# Side-chain swaps in a nanobody against a RelE/StbE family toxin

The starting design is a 119-residue nanobody modelled against a mostly helical face of a RelE/StbE family addiction module toxin. All structures and binding outcomes here are computed, not measured.

Target sequence: MMELHWTTHAIQDREAIYDYIEANNPSAALALDELFAEKAARLINQPSLGRPGRVPGTREWVAHQNYILVYDVVGRSVRMLRILHAARQWPP

Starting nanobody: QVQLVESGGGVVQPGRSLRLSCAASGFTISYFTTGWYRQAPGKQRELVAYILSFSDRTRYADSVKGRFTISRDNSKNTMYLQMNSLKPEDTAVYYCARLVSADGGDHYWGQGTQVTVSS

Numbering runs sequentially along each chain, without an antibody scheme. CDR1 reaches from the target's Leu4 strand to the helix carrying Leu30, Glu34 and Glu38, which CDR3 also contacts. CDR2 covers target Tyr18, and its Arg57 and Arg59 pair with target Glu15, Asp19 and Glu22. Each variant is made from the current lead, initially this design.

## Phe32Ile + Arg57Gln

Binder Phe32 rests against target Ala37, Glu38 and Ala41, while binder Arg57 forms salt bridges to target Glu15 and Asp19. The variant is predicted to bind far worse. No reliable pose emerges, and the effects of removing the ring and the charge cannot be separated.

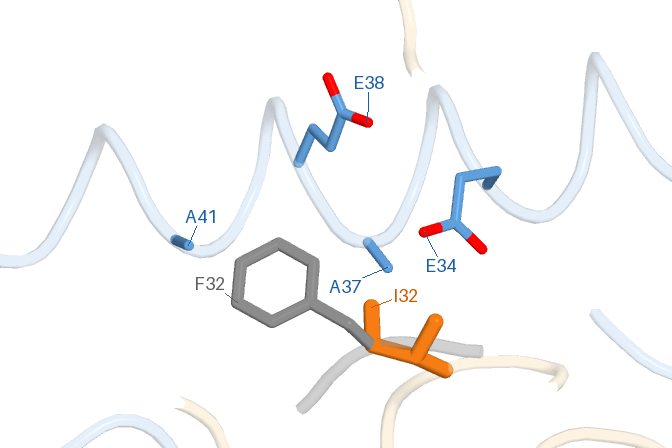
Phe32Ile beside target Glu34, Ala37, Glu38 and Ala41, with the old side chain gray, the new one orange and target residues blue. Throughout, dashed lines are the polar contacts of just the one model drawn; a bond that most other predictions lack is treated as absent in the text.

## Leu52Tyr + Phe54Asn

Both original CDR2 residues touch target Tyr18, and Phe54 also meets target Arg14, Glu15 and Asp33. A large predicted loss follows. The nanobody has no dependable placement, possibly through crowding at 52 or reduced nonpolar surface at 54.

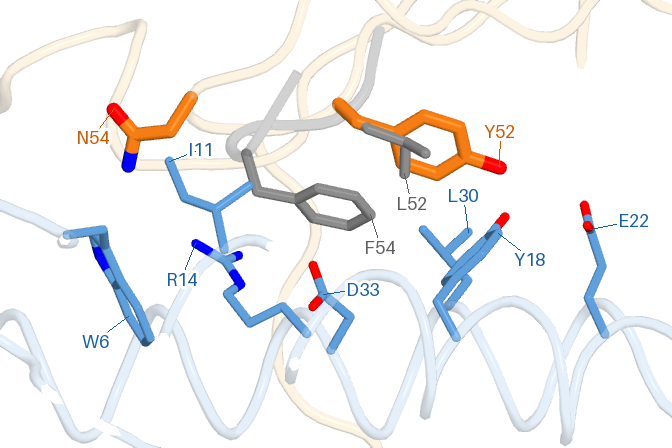
Leu52Tyr + Phe54Asn overlaid on the earlier pose, with target Trp6, Arg14, Tyr18 and Asp33.

## Tyr31Phe + Arg57Asp

Binder Tyr31 hydrogen-bonds to the target's Leu4 backbone and touches its Leu4 and Ile44; binder Arg57 pairs with target Glu15 and Asp19. These swaps are predicted to weaken binding sharply. The pose is uncertain, but repulsion between the new aspartate and the acidic patch is plausible.

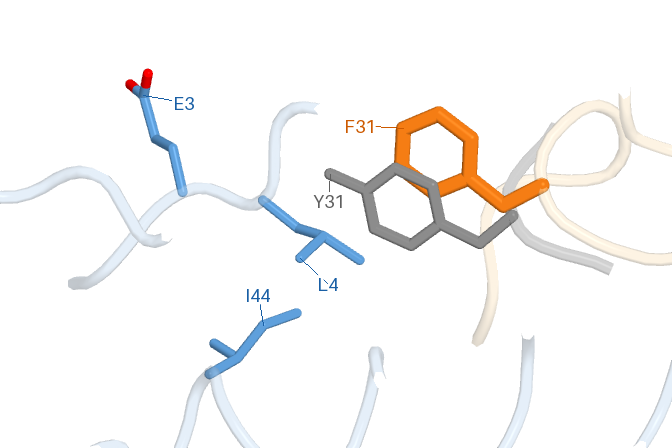
Tyr31Phe near target Glu3, Leu4 and Ile44.

## Leu99Pro

In CDR3, Leu99 lies against target Leu30. Proline gives a predicted gain, and this variant becomes the current lead.

Pro99 only grazes target Glu34, but its surroundings change. Binder Arg98 gains a salt bridge to target Glu34, binder Ala102 a backbone hydrogen bond to target Ala31, and binder Tyr50 a hydrogen bond to target Glu22. Binder Thr33 and Ser101 lose backbone bonds to the target. Proline restricts backbone rotation, so the benefit probably comes from loop shape.

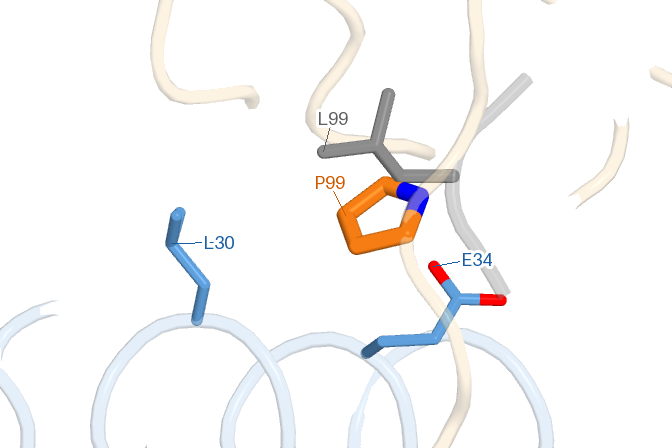
Leu99Pro with target Leu30 and Glu34.

## Phe54Tyr + Pro99His

Binder Phe54 sits among target Arg14, Glu15, Tyr18 and Asp33, and binder Pro99 skims target Glu34. The pair is predicted to bind worse. Tyr54 relocates to target Leu4 and Trp6, while His99 hydrogen-bonds to target Glu34, which loses its bridge to binder Arg98. Either rearrangement could be responsible.

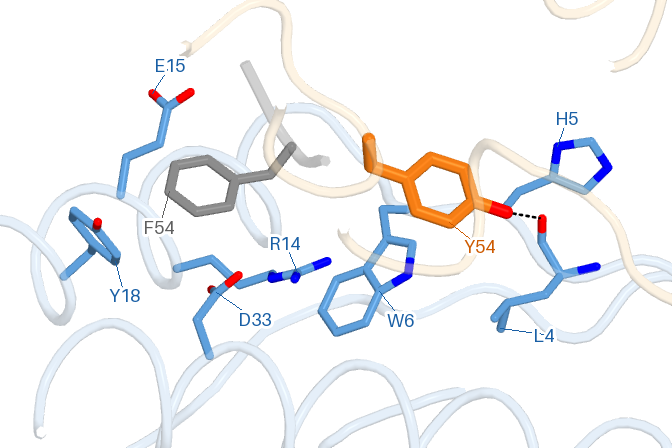
Phe54Tyr among target Leu4, Trp6, Arg14 and Tyr18.

## Ser101Trp

CDR3's Ser101 makes glancing contact with target Ala31, Glu34 and Leu35. Tryptophan brings a large predicted loss. Its ring reaches target Leu30, Ala31 and Glu34, but the binder loses its Tyr50 hydrogen bonds and the Arg98 bridge to target Glu34. Fitting the bulk apparently disturbs the wider interface.

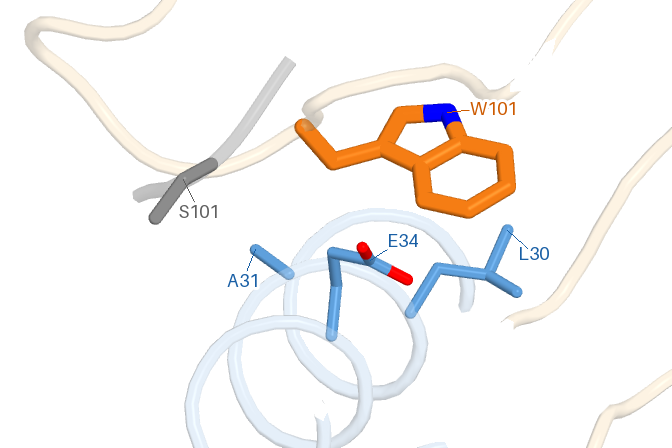
Ser101Trp by target Leu30, Ala31 and Glu34, with the old binder overlaid on the new pose.

## Leu52Asp

Binder Leu52 leans on target Tyr18. With aspartate, predicted binding is far weaker. Asp52 finds no lasting partner, and binder Tyr50 loses target Glu22 and Leu30, despite new contacts elsewhere. A carboxylate probably suits neither the aromatic ring nor the acids nearby.

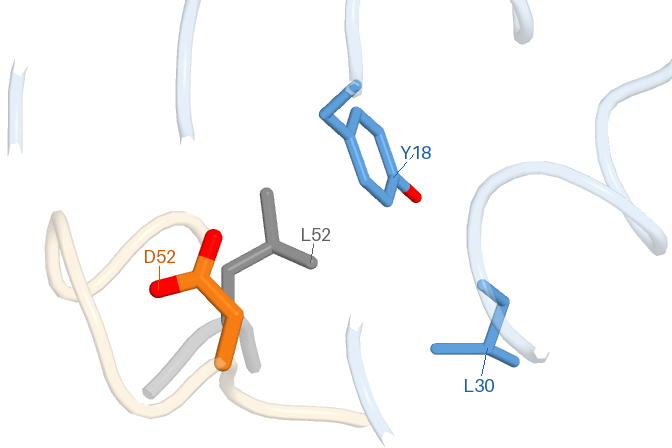
Leu52Asp with target Tyr18 and Leu30.

## Phe54His

The binder's Phe54 ring contacts target Arg14, Glu15, Tyr18 and Asp33. This swap is predicted to weaken binding. His54 hydrogen-bonds to target Asp33 but no longer touches Tyr18, suggesting that a polar bond does not replace a larger, more hydrophobic ring here.

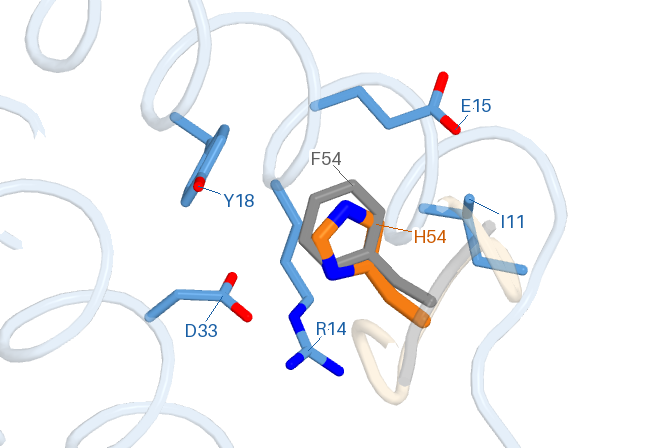
Phe54His among target Ile11, Arg14, Glu15, Tyr18 and Asp33.

## Tyr31Phe + Phe32Pro

In CDR1, Tyr31 bonds to the target's Leu4 backbone, and Phe32 covers target Glu34, Ala37 and Glu38. The result is a large predicted loss. No trustworthy pose is available to explain it, though proline could distort the loop as well as remove an aromatic contact.

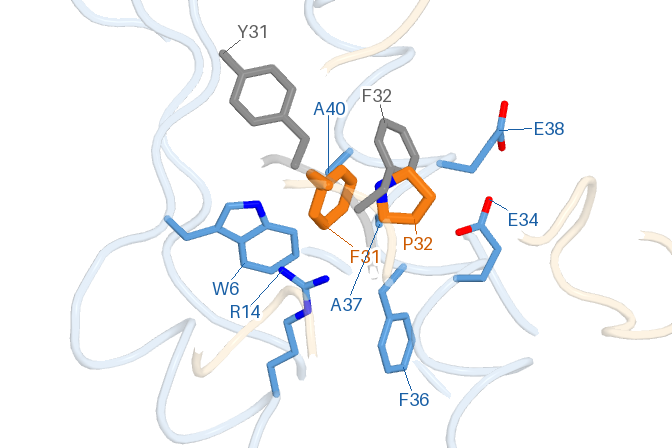
Tyr31Phe + Phe32Pro overlaid on the earlier pose, near target Trp6, Arg14, Glu34, Ala37 and Glu38.

## Ser101Phe

Binder Ser101 still brushes target Ala31, Glu34 and Leu35. The phenylalanine variant is predicted to bind far worse. Its ring meets target Leu30 and Ala31, while binder Ala102 loses its backbone bond to target Ala31. As with tryptophan, there seems to be too little room.

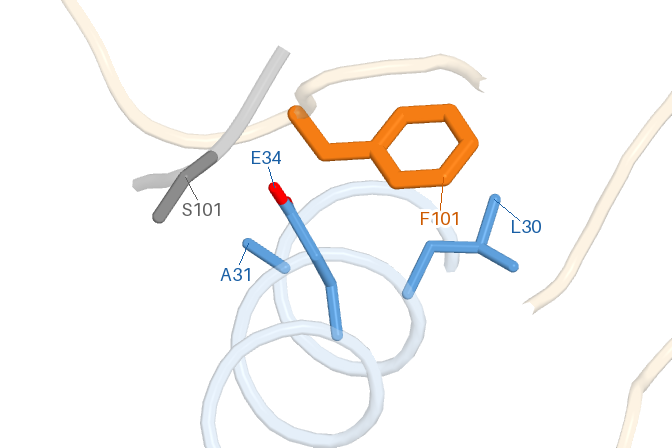
Ser101Phe by target Leu30, Ala31 and Glu34, with the old binder superimposed on the new pose.

## Ser30Arg + Thr33Ile

In CDR1, Ser30 has no consistent target contact, and Thr33 only skims target Leu30 and Asp33. Together the swaps are predicted to strengthen binding, and both join Pro99 in the current lead.

Ile33 nestles against target Tyr18, Leu30 and Asp33, while Arg30 remains unengaged. Binder Tyr31 and Phe54 gain contact with target Trp6, although binder Tyr50 loses its hydrogen bonds. Better hydrophobic filling by isoleucine is plausible, but neither swap is tested alone.

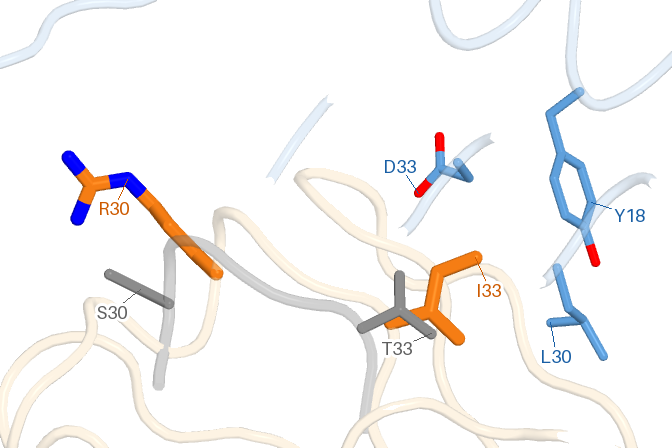
Ser30Arg + Thr33Ile with target Tyr18, Leu30 and Asp33.

## Tyr31Leu

Binder Tyr31 now touches target Leu4 and Trp6, bonds to the Leu4 backbone, and uses its own backbone to bond to target Arg14. Predicted binding is essentially unchanged, so the current lead keeps tyrosine. Leu31 retains only the Arg14 bond, suggesting that this side chain's strand contacts are dispensable.

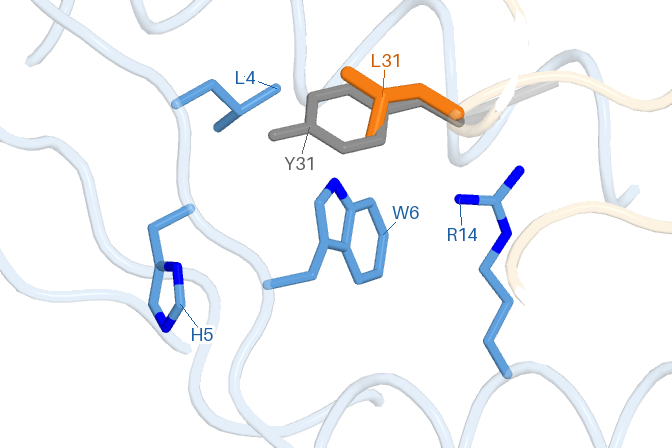
Tyr31Leu near target Leu4, His5, Trp6 and Arg14.

## Phe32Tyr + Ala102Leu

Binder Phe32 lies along target Glu34, Ala37 and Glu38, while CDR3's Ala102 just reaches target Ser27. This variant is predicted to bind better and becomes the current lead.

Tyr32 keeps the same partners, and Leu102 spreads across target Pro26, Ser27 and Leu30. Leucine may bury more surface, and tyrosine's hydroxyl may suit the polar surroundings, but their separate contributions are unknown.

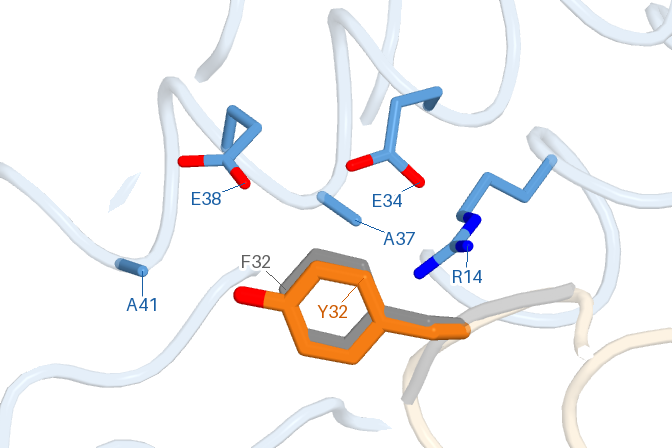
Phe32Tyr with target Arg14, Glu34, Ala37, Glu38 and Ala41.

## Ser53Gln + Pro99His

CDR2's Ser53 lightly contacts target Arg14, Glu15 and Asp33, and binder Pro99 now rests on target Glu34. The outcome is a predicted loss. Gln53 bonds to target Asp33 and meets Arg14, which binder Phe54 no longer touches; His99 only grazes target Glu34 and Glu38. Crowding in CDR2 or a looser CDR3 could explain it.

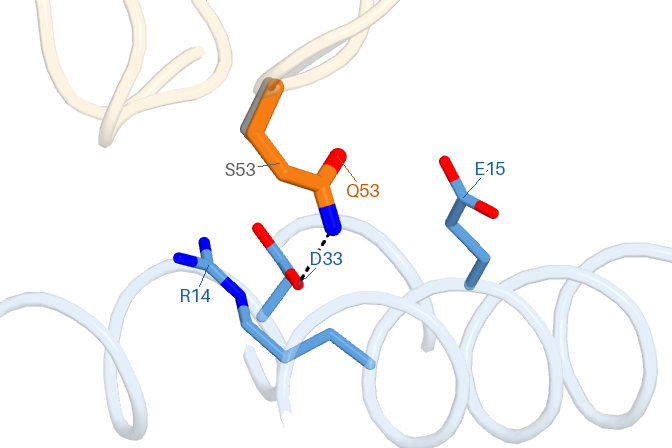
Ser53Gln beside target Arg14, Glu15 and Asp33.

## Val100Tyr

CDR3's Val100 sits against target Leu30. Tyrosine is predicted to weaken binding greatly. It makes only marginal contact with target Glu34, and binder Leu102 loses target Pro26, Ser27 and Leu30. The larger ring likely pulls this stretch of loop off its patch.

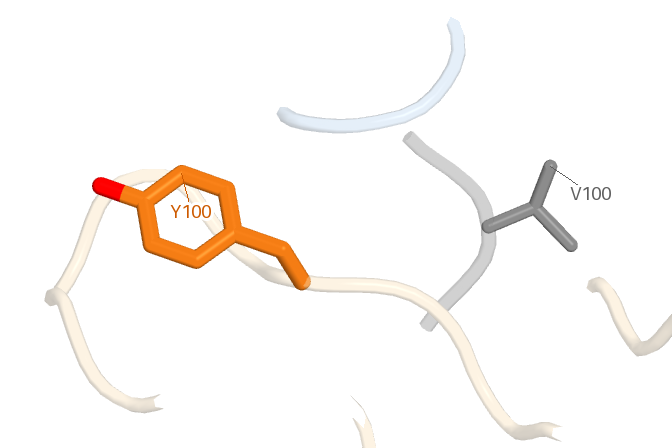
Val100Tyr with the old binder overlaid on the new pose and no target residue near enough to draw.

## Pro99Ile

Binder Pro99 contacts target Glu34. Isoleucine produces a large predicted loss. Like the original leucine, it reaches target Leu30, while binder Val100 shifts from that residue to target Ala31 and Glu34. This supports the idea that proline helps by positioning its neighbors.

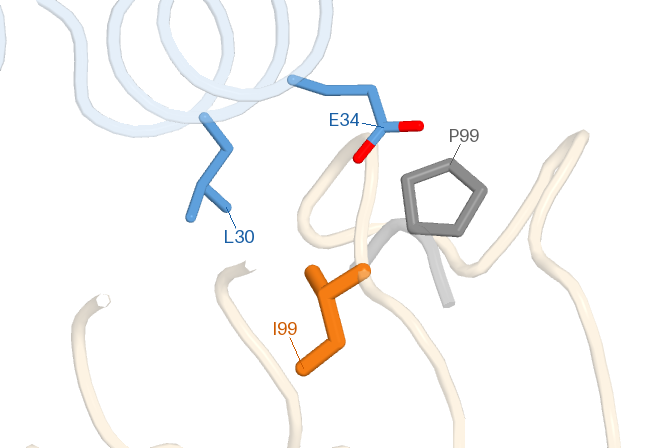
Pro99Ile with target Leu30 and Glu34.

## Ser53Tyr

Binder Ser53 sits at the edge of target Arg14, Glu15 and Asp33. With tyrosine, the nanobody is predicted to bind far worse. Tyr53 touches target Ile11 and hydrogen-bonds to Arg14 and Asp33, but binder Phe54 loses target Trp6 and binder Tyr31 loses target Leu4. The ring may displace its neighbors, though Tyr31Leu suggests that losing Leu4 alone is not the cause.

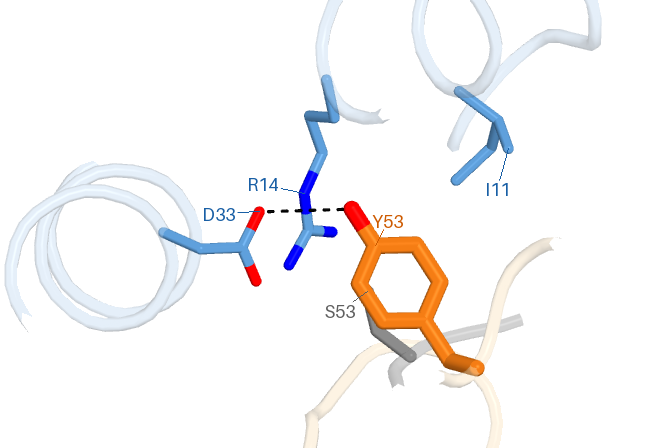
Ser53Tyr among target Ile11, Arg14 and Asp33.

## Tyr31Leu + Pro99Ile

Binder Tyr31 engages target Leu4, Trp6 and Arg14, and binder Pro99 meets target Glu34. The combination gives a large predicted loss. Leu31 keeps only its backbone bond to target Arg14, and Ile99 again takes target Leu30 from binder Val100. The single swaps point to Pro99Ile as the likely cause.

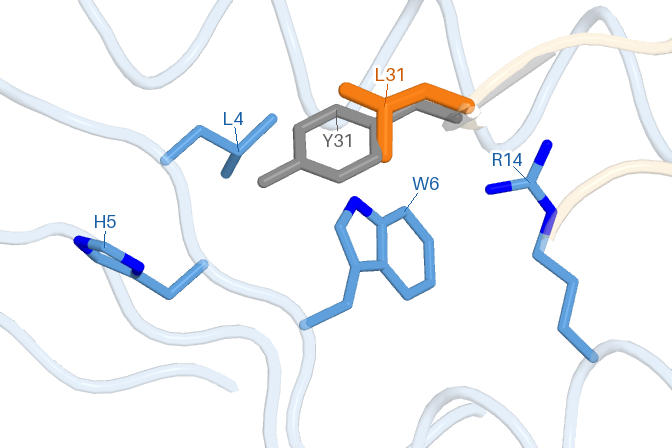
Tyr31Leu beside target Leu4, His5, Trp6 and Arg14.

## Ser30Arg + Phe32Tyr + Thr33Ile + Leu99Pro + Ala102Leu

The best design overall carries these five swaps. It has a confidently modelled interface and is predicted to bind far better than the start.

Final nanobody: QVQLVESGGGVVQPGRSLRLSCAASGFTIRYYITGWYRQAPGKQRELVAYILSFSDRTRYADSVKGRFTISRDNSKNTMYLQMNSLKPEDTAVYYCARPVSLDGGDHYWGQGTQVTVSS

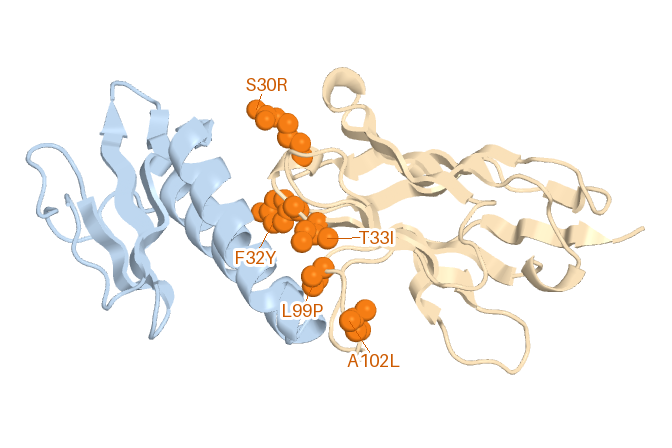
The final complex, with the target pale blue, the binder pale orange and side chains changed from the start as orange spheres.

## What this target wants from a binder

The predictions favor hydrophobic coverage of target Tyr18 and Leu30, supplied by binder Ile33, Tyr50, Leu52, Val100 and Leu102. They also favor phenylalanine at binder position 54, beside target Trp6, Ile11 and Arg14, and proline at 99, probably to shape CDR3.

Around that center, every lead keeps an aromatic ring at binder position 32, over target Ala37 and Glu38. Binder arginines meet the target's acids: Arg57 with Asp19, Arg59 with Glu22, and Arg98 with Glu34 and Glu38, although no variant isolates their value. Binder position 31 tolerates leucine as well as tyrosine.

On the binder, the predictions disfavor an acid at 52, histidine at 54, isoleucine at 99, and bulky aromatics at 53, 100 or 101. Several of these make new contacts while their neighbors lose theirs, so judge each swap by its effect on the whole interface.